Side-chain recognition between a minibinder and a CSN8/PSMD8/EIF3K domain protein

The target, a CSN8/PSMD8/EIF3K domain-containing protein from Sordariales: MQRKAGRASSGHSYGHTSTHHGGGGGGGGHYSRLRPVELDPLSEYGLPSKGEKRLLSPKVQESYYSKIAERYLAFCTEAGDKDNLQKQFARLAVADTSSTTSPIISVPPSPLTSAPPTPLPLPTPNSLPTGSFPDITFITADNSSSNSSNNNNNRNKEQDQSGSLPSILSALRKLREALVATQRRDPFTIQVYLFAIRLGILARSFESYYPALLYLLRSVHPFSNLTSVELAECVSYLVLDTACRRQDLAGAFKLRKEYRLNDKKVDGVLRALVGDNYVLWRRVKRGVDGYRVKLMEFADGEVKRRTLMAMGRAYLSLPKEFLEGQMEESWEGLRSRYGVGWELGGEKGEKVVIRKVGRG

The starting binder, 79 residues long: LLEILDDLDDDDDDDDIIEEILDIIYSLIMKFAANHGHEPEIKHEFIKKADNKLQSLLDNANEELAEAIKANIKMLEAI

A model of the two together, with the target as the first chain:
């Protein structure tokens, strides 16, 4: 590339990057104020679809992935506490549904004494099992037990890690676009896609994980085989997304048959959805990893609604406390979110009256 | 319904089979409550038989299955 041209191909990403002149007289070592406007390293590249050409190089792709993985490791380490990490993912999921990139999604930058999560291996054979993200999955799954509310003190940390998870997801999108544009379908692509899928699921960002799932299964797997464990994992995610988010049970059964998925937990989810079986639903949900829990959460409301409808057909009345216990929700929540038109009865309002005797 | 309930094998120790049996019992409870819950003589017999099956399954159940079985018992009691 000729520097004198400075035209047409616009390969001049920082045409006047003279700002790097000796930050502090040849390095200076300790000069945090020499770069007050710190650009996010994950924002260094643009989208390949908008003319970014540097990311089309395989070596740049691998270096960029290393930066993404390091940022994710820092995110996990700075959370330090499993409760804090679960809170940060919950906040991201809410922000993502509002389609607003929250300007500050803070993760504490404190490098805690807790064991660092195992980083993803650099571009190597994709031998990582699903459990390679145990810290995130474990933390998210544990939230279902009762650790849910200790995270409020994180607000004073938001300034340092603003948009950390959205930045990671955005960078993964840029990297995935580059991999598609170069038709790179090797073990590195598998590693990147598995990471992006798992993270997108934890964040409940179907825009992130669903296109990646489809591409990995339909375009990458035929050329660079997933392991049987990786294939079963990805197919289970696609089946669960189809059944739970898209509410397409027929499609989910078709996918299970097409890929010959032999997964007893996924089978349990499908049976619970077909039979309006909340007892089975809750049990399966407690027995799966955090990725599968996040996918099932899309259908939590529908399962509750269908179970409430089935109870309405089956019972004249139910004890209020029993109904609240089974649905894991207050009576007020059931009325407001599910529109139950039933009334409280009994002298203390301890019964839910579903159908009145004598009128049918 | 009573015949279906009688035909269920409740001495299996395979967790997957126990889970499938619980799914069938759940469906029987809901269908019975909807169709026959106002018929006292049939109701008593169904509740007794279903409870006996659920109690027998409880003896072989692990912790997770035991919670599911207890939830089914509570649903049966609410008829």
């Amino acid at each position: 590339m000729q520097r004198k041209a400075g035209r047409a191909s616009s390969g001049h990403s920082y045409g006047h990057t003279s700002t790097h002149h000796g930050g502090g007289g040849g390095g200076g070592g300790h000069y945090s104020r020499l770069r007050p406007v710190e650009l996010d390293p994950l924002s260094e590249y643009g989208l390949p679809s908008k003319g970014e050409k540097r990311l089309l190089s395989p070596k740049v792709q691998e270096s960029y992935y290393s930066k993404i993985a390091e940022r994710y490791l820092a995110f996990c380490t700075e959370a330090g506490d499993k409760d804090n990490l679960q809170k940060q993912f919950a906040r991201l999921a809410v922000a993502d549904t509002s389609s607003t990139t929250s300007p500050i999604i803070s993760v504490p930058p404190s490098p805690l004494t807790s064991a660092p999560p195992t980083p993803l291996p650099l571009p190597t054979p994709n031998s990582l099992p699903t459990g390679s993200f145990p810290d995130i999955t474990f933390i998210t799954a544990d939230n279902s037990s009762s650790n849910s509310s200790n995270n409020n003190n994180n607000r004073n940390k938001e300034q340092d890690q603003s948009g950390s998870l959205p930045s990671i997801l955005s960078a993964l999108r840029k990297l995935r676009e580059a991999l598609v544009a170069t038709q790179r379908r090797d073990p590195f692509t598998i590693q990147v896609y598995l990471f992006a899928i798992r993270l997108g699921i934890l964040a409940r960002s179907f825009e992130s994980y669903y296109p990646a799932l489809l591409y990995l299964l339909r375009s990458v797997h035929p050329f660079s085989n997933l392991t049987s464990v990786e294939l079963a994992e990805c197919v289970s995610y696609l089946v669960l997304d189809t059944a739970c988010r898209r509410q397409d049970l027929a499609g989910a059964f078709k996918l299970r048959k097409e890929y010959r998925l032999n997964d007893k937990k996924v089978d349990g989810v499908l049976r619970a959805l077909v039979g309006d079986n909340y007892v089975l639903w809750r049990r399966v949900k407690r027995g799966v990893d955090g990725y599968r829990v996040k996918l099932m959460e899309f259908a939590d409301g529908e399962v509750k609604r269908r179970t409430l409808m089935a109870m309405g057909r089956a019972y004249l009345s139910l004890p209020k406390e029993f109904l609240e216990g089974q649905m894991e929700e207050s009576w007020e929540g059931l009325r407001s979110r599910y529109g139950v038109g039933w009334e409280l009865g009994g002298e203390k309002g301890e019964k839910v009256v579903i159908r009145k005797v004598g009128r049918g | 319904l009573l015949e279906i309930l009688d035909d269920l094998d409740d001495d299996d120790d395979d967790d997957d089979i126990i889970e499938e049996i619980l799914d069938i019992i759940y469906s029987l409870i809901m269908k019975f409550a909807a169709n026959h819950g106002h018929e006292p003589e049939i109701k008593h017999e169904f509740i007794k038989k279903a409870d006996n099956k659920l109690q027998s399954l409880l003896d072989n159940a692990n912790e997770e299955l035991a919670e599911a079985i207890k939830a089914n018992i509570k649903m049966l009691e609410a008829i």

The site is mostly helical. It includes a basic patch (K264, R271, R282, R283, R286), a stretch from D276 to L280, and a largely nonpolar surface running from A310 to F322. The binder meets it with helices 2 and 4. Throughout, residues numbered up to 79 are the binder's, and higher numbers are the target's. All structures and binding effects here are computed, and none has been tested by experiment.

1. The first mutant is Y26K. In helix 2, Y26 lies against D276, N277 and V279 and hydrogen-bonds to the D276 backbone. The model reports severely impaired binding. The mutant has no reliable placement on the target, perhaps because a flexible, charged chain cannot replace the broad face of a ring. The starting sequence remains the working design.

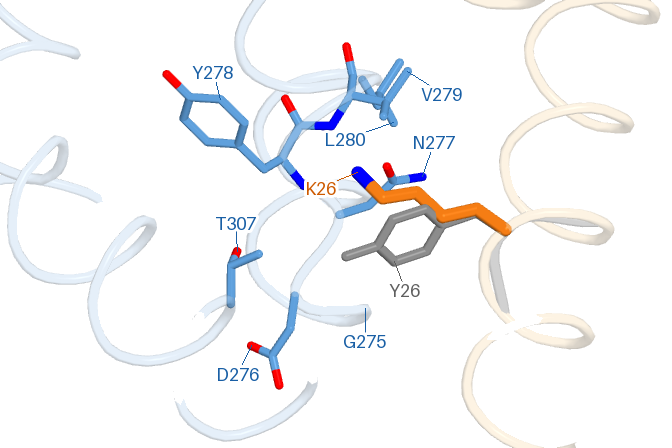
Y26K overlaid on the earlier pose near target D276, N277 and V279, with the old side chain gray, the new one orange and target residues blue. In every panel, a dashed line is a polar contact in that particular model; a bond that most other predictions lack is treated as absent in the text.

2. K74R and A78M change helix 4 together, where K74 touches F322 and A78 touches Y315. With both made, predicted binding goes up. R74 keeps F322 and adds a salt bridge to E321, while M78 reaches Y315, L318, P319 and F322. Either the charge pair or the fuller nonpolar cover could be responsible. Both substitutions enter the working design.

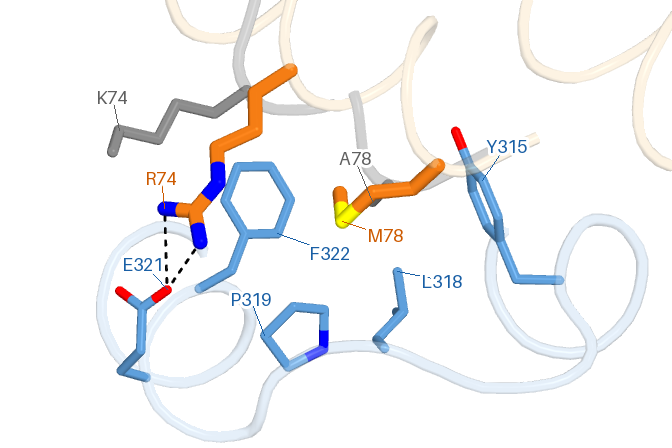
K74R and A78M with target Y315, L318, P319, E321 and F322.

3. A68E replaces an alanine that only grazes R283, and M78L alters the contact with Y315, L318, P319 and F322. In this model, the pair appears to leave the binder no better or worse. L78 keeps all four partners, and E68 rests on V279 and R283 without a salt bridge. The R74–E321 bridge is lost. Opposing effects may cancel, and neither substitution is kept.

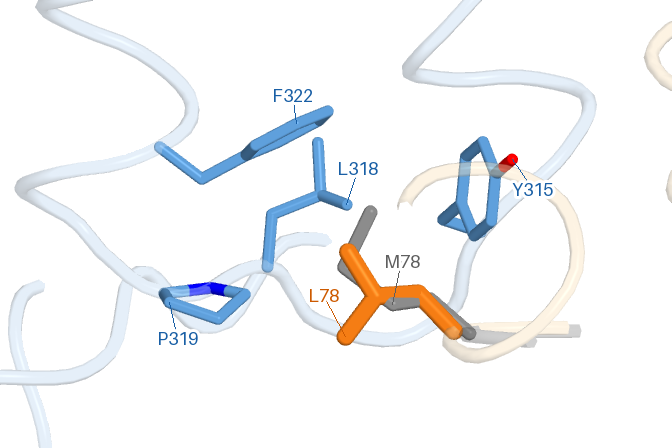
M78L with target Y315, L318, P319 and F322.

4. A68D changes the same alanine beside R283, this time alone. Relative to the working design, it raises predicted affinity. D68 touches V279 and forms salt bridges with R282 and R283. Nearby, D23 gains a bridge to R283 as E19 loses one to R271. The short acid probably holds its charge where both arginines can reach it. A68D is carried forward.

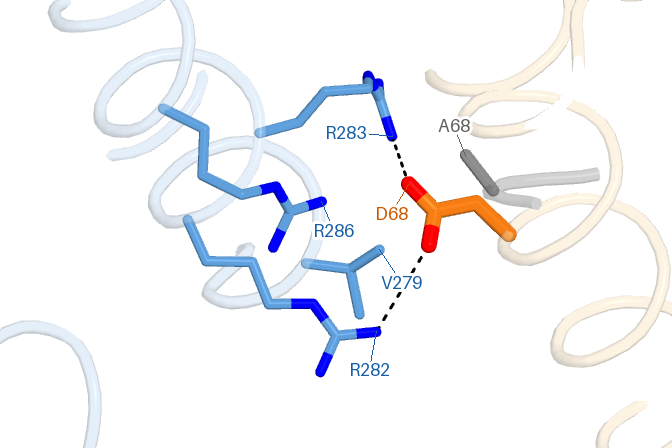
A68D with target V279, R282, R283 and R286.

5. E19L and D68Y replace two acids: E19 in helix 2 pairs with R283, and D68 with R282 and R283. The model gives greatly impaired binding. L19 only brushes R271 and R283. Y68 hydrogen-bonds to N277 and lies on V279, L280 and R283, but these contacts apparently cannot make up for the lost charge pairs. Neither substitution can be blamed alone, and both are dropped.

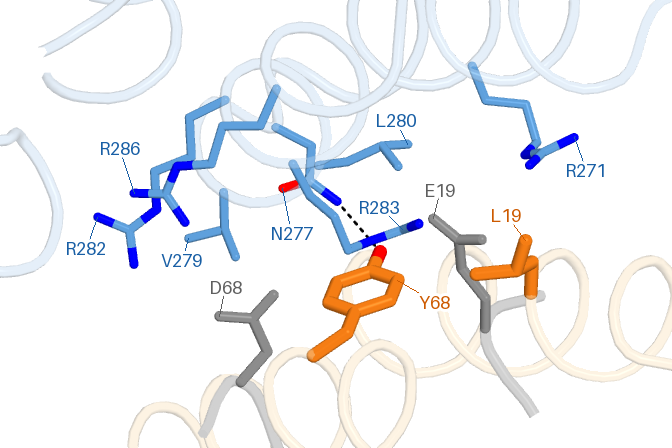
E19L and D68Y with target R271, N277, V279, L280, R282 and R283.

6. R74H replaces the arginine that bridges to E321 and leans on F322. Predicted binding goes down sharply. H74, shorter and mostly neutral, retains only F322. The missing salt bridge may contribute, but mutant 3 loses it with no net penalty, so it is probably not the whole explanation. R74 stays.

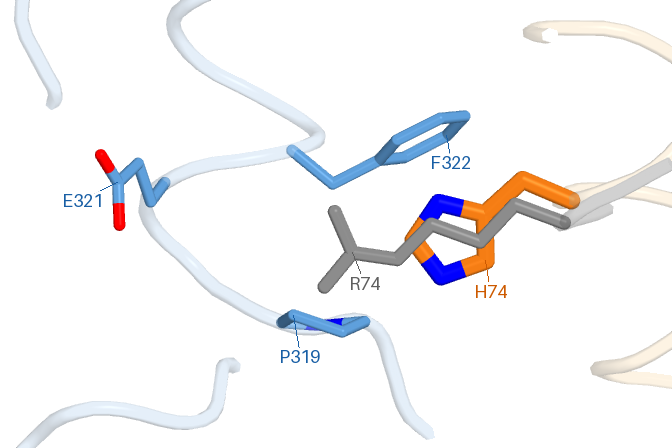
R74H with target P319, E321 and F322.

7. A33M enlarges a helix 2 residue that sits against A314. In this model, it appears to leave the binder much worse at binding. M33 still touches only A314, and M30 loses its contact with that residue. The helix may approach too closely here to admit a long side chain. A33 is retained.

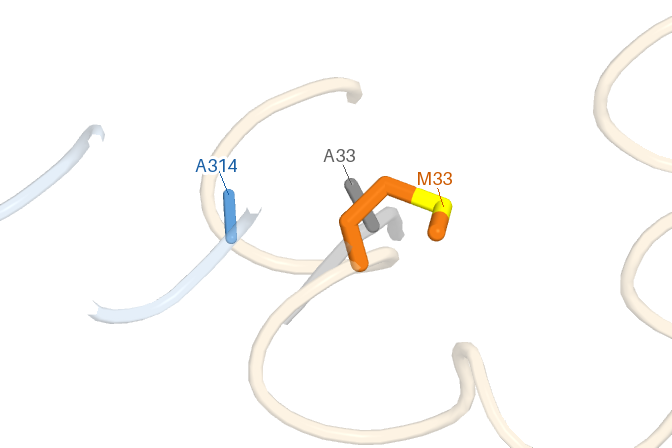
A33M with target A314.

8. M30R changes the helix 2 methionine resting on A310, M311 and A314. Against the working design, it lowers computed affinity steeply. R30 leaves all three and hydrogen-bonds to the D276 backbone, while D23 loses L280 and R283. A charged group seems ill suited to this nonpolar patch, and the mutant is set aside.

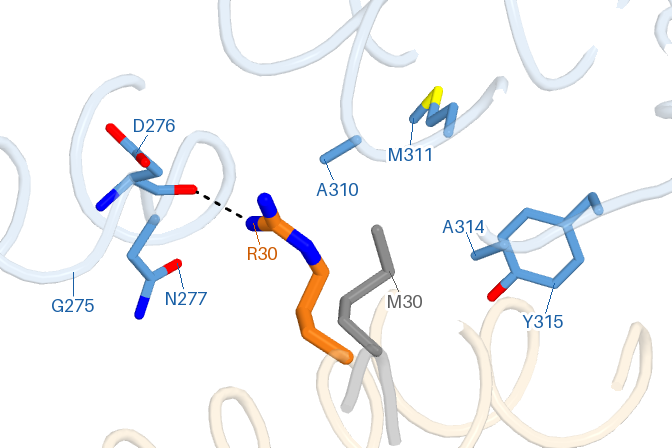
M30R with target D276, A310, M311 and A314.

9. E19D shortens the acid paired with R283, and M78I puts a branched residue against Y315, L318, P319 and F322. The model reports impaired binding. D19 bridges to R271 and R283, and I78 keeps the same four neighbors, though D23 loses its bridge to R283. The contacts offer no clear explanation, although isoleucine's branching near the backbone may fit this helix less well. Neither is adopted.

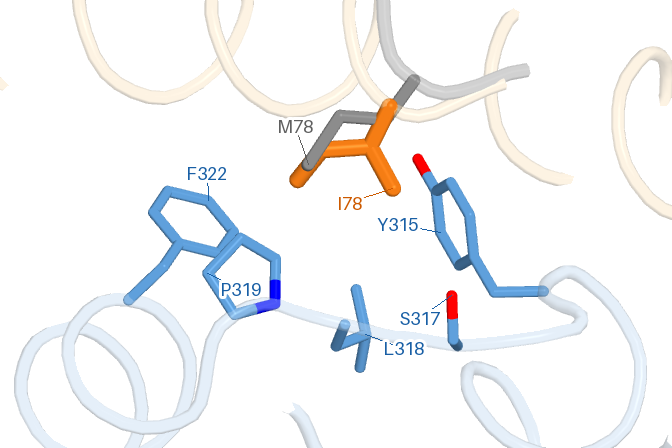
M78I with target Y315, L318, P319 and F322.

10. A71T changes a helix 4 alanine that touches F322. With this substitution, predicted binding goes up. T71 hydrogen-bonds to R282. Elsewhere D68 adds a salt bridge to R286, Y26 gains Y278, and M30 trades A314 for Y315. A small hydroxyl-bearing residue plausibly suits this border between charged and aromatic surfaces. A71T joins the working design.

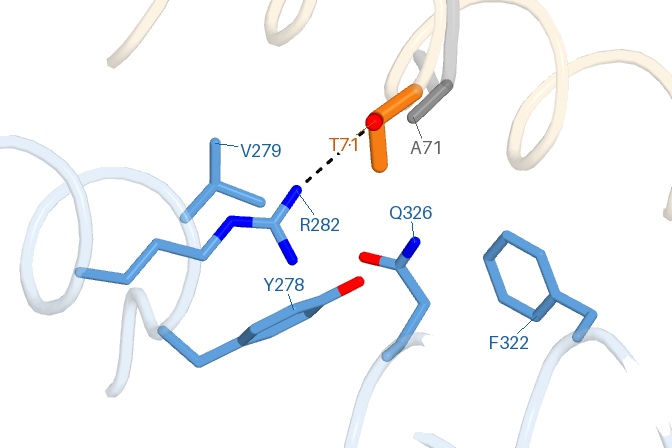
A71T with target Y278, V279, R282, F322 and Q326.

11. Y26V replaces the ring that now spans N277, Y278 and V279. In this model, the binder appears far worse at binding. V26 keeps N277 and V279, but the binder shifts and M30 leaves A310, M311 and Y315. Nonpolar character alone seems insufficient, and the ring's size may help seat helix 2. Y26 stays.

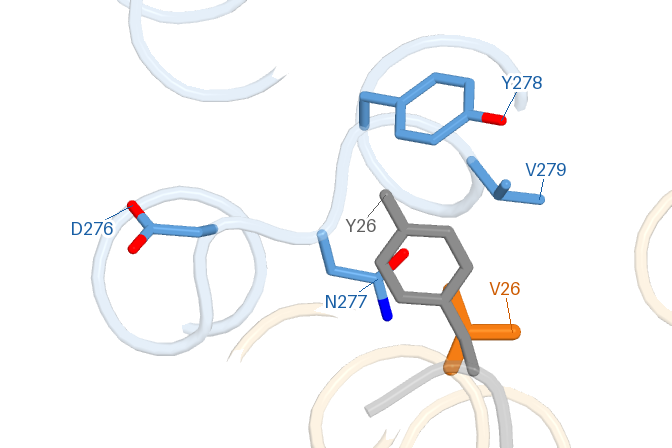
Y26V with target D276, N277, Y278 and V279.

12. M30A trims the side chain covering A310, M311 and Y315. Compared with the working design, it lowers predicted affinity. A30 makes no lasting contact, and both D68 and T71 lose their bonds to R282. A methyl group is probably too short to reach the nonpolar patch, and M30 is retained.

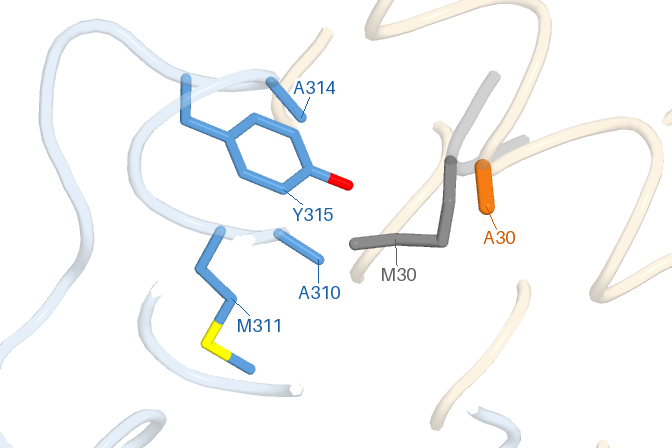
M30A with target A310, M311, A314 and Y315.

13. I17A and E19D both lie in helix 2, where I17 has no stable target contact and E19 now only skims R283. The model gives essentially unaltered binding. A17 also stays clear of the target. D19 bridges to R271 and R283, but the D23–R283 and E64–R286 bridges disappear, suggesting an even exchange. The result hints that M78I causes the loss in mutant 9, though the backgrounds differ. The working design is unchanged.

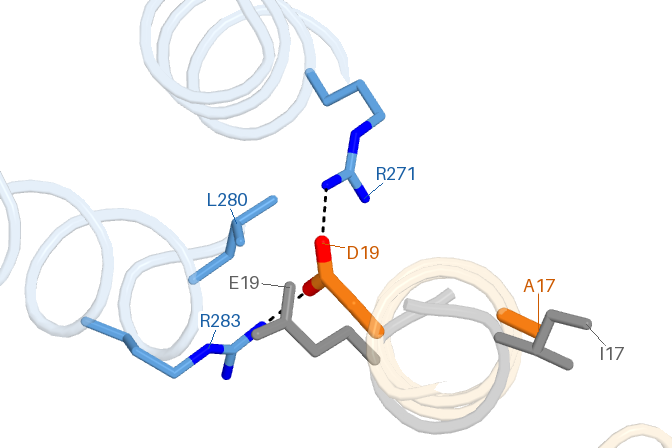
I17A and E19D with target R271, L280 and R283.

14. Y26N and A34L alter two helix 2 contacts, Y26 with N277, Y278 and V279, and A34 with R313. Predicted binding falls a long way. N26 hydrogen-bonds to N277 but gives up the other two residues, L34 hardly meets R313, and M30 loses M311 and Y315. Removing the ring could account for this, as in mutants 1 and 11, but A34L may also contribute. Both are discarded.

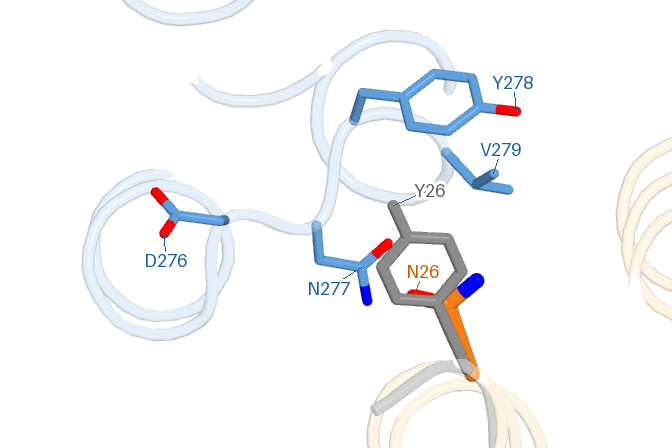
Y26N with target D276, N277, Y278 and V279.

15. H44K changes a helix 3 residue with no regular target partner. In this model, it appears to leave binding about as it was. K44 likewise makes no contact, which probably explains the tolerance. New hydrogen bonds from H36 to R355 and the R313 backbone, with loss of the M30–Y315 contact, bring no net gain. H44K is not kept.

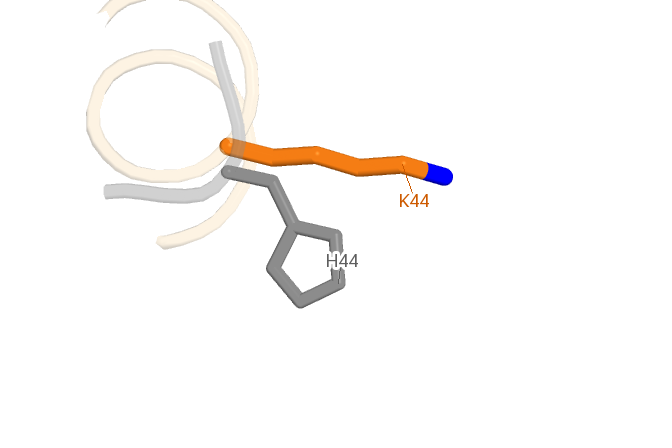
H44K, with no target residue near enough to draw.

16. L2I in helix 1 and K31N in helix 2 replace residues that do not persistently touch the target. Together they keep predicted affinity at the working design's level. Neither new side chain engages the target, so the interface presumably has little to respond to. Neither is carried forward.

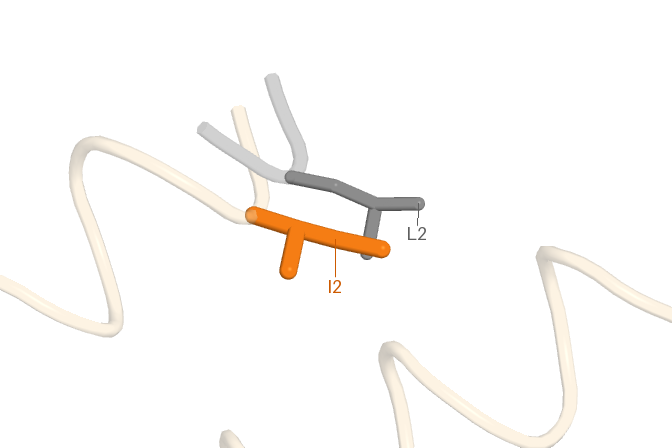
L2I, with no target residue near enough to draw.

17. M30Y puts a ring in place of the methionine on A310, M311 and Y315. The model reports about the same binding. Y30 keeps all three contacts and adds A314. Taken with M30R and M30A, this suggests that the patch needs a large, uncharged side chain and accepts more than one shape. The working design keeps M30.

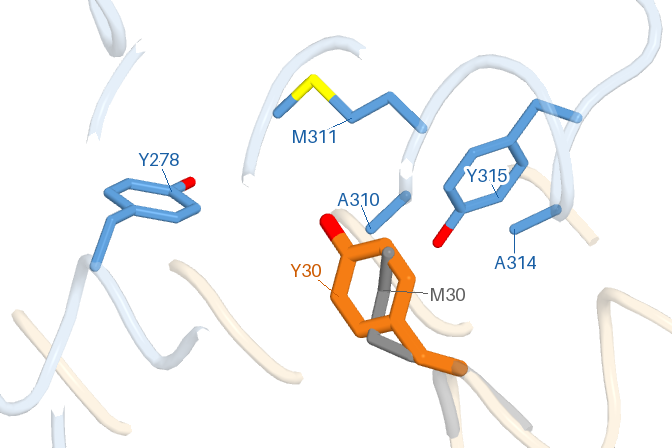
M30Y with target Y278, A310, M311, A314 and Y315.

The best design overall is mutant 10, which carries A68D, A71T, K74R and A78M. It has a confidently modeled interface and is predicted to bind far better than the starting binder.

Its sequence: LLEILDDLDDDDDDDDIIEEILDIIYSLIMKFAANHGHEPEIKHEFIKKADNKLQSLLDNANEELAEDIKTNIRMLEMI

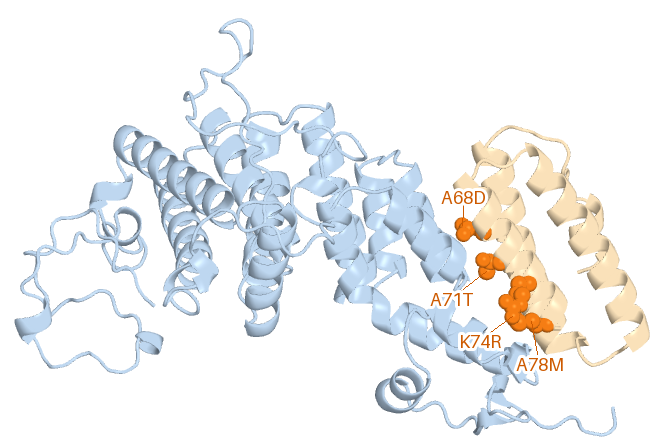
The whole final complex, with the target pale blue, the binder pale orange and side chains that differ from the start as orange spheres.

The predictions favor a binder that covers the target's nonpolar surfaces and offers acids to its arginines. On helix 2, they favor tyrosine at 26 against N277, Y278 and V279, a large uncharged residue such as methionine or tyrosine at 30, and alanine at 33 opposite A314. D16 and D23 supply charge partners for K264 and R283.

On helix 4, they favor aspartate at 68 among R282, R283 and R286, and threonine at 71 bonded to R282. Arginine at 74 beside E321 and methionine at 78 across Y315, L318, P319 and F322 are favored as a pair, with M75 adding contact to Y278, Y315 and F322.

The modeled results argue against losing the ring at 26, placing arginine or alanine at 30, adding bulk at 33, using histidine at 74, or removing the acids at 19 and 68 together. The substitutions tried away from the interface, at 2, 17, 31 and 44, show no predicted benefit.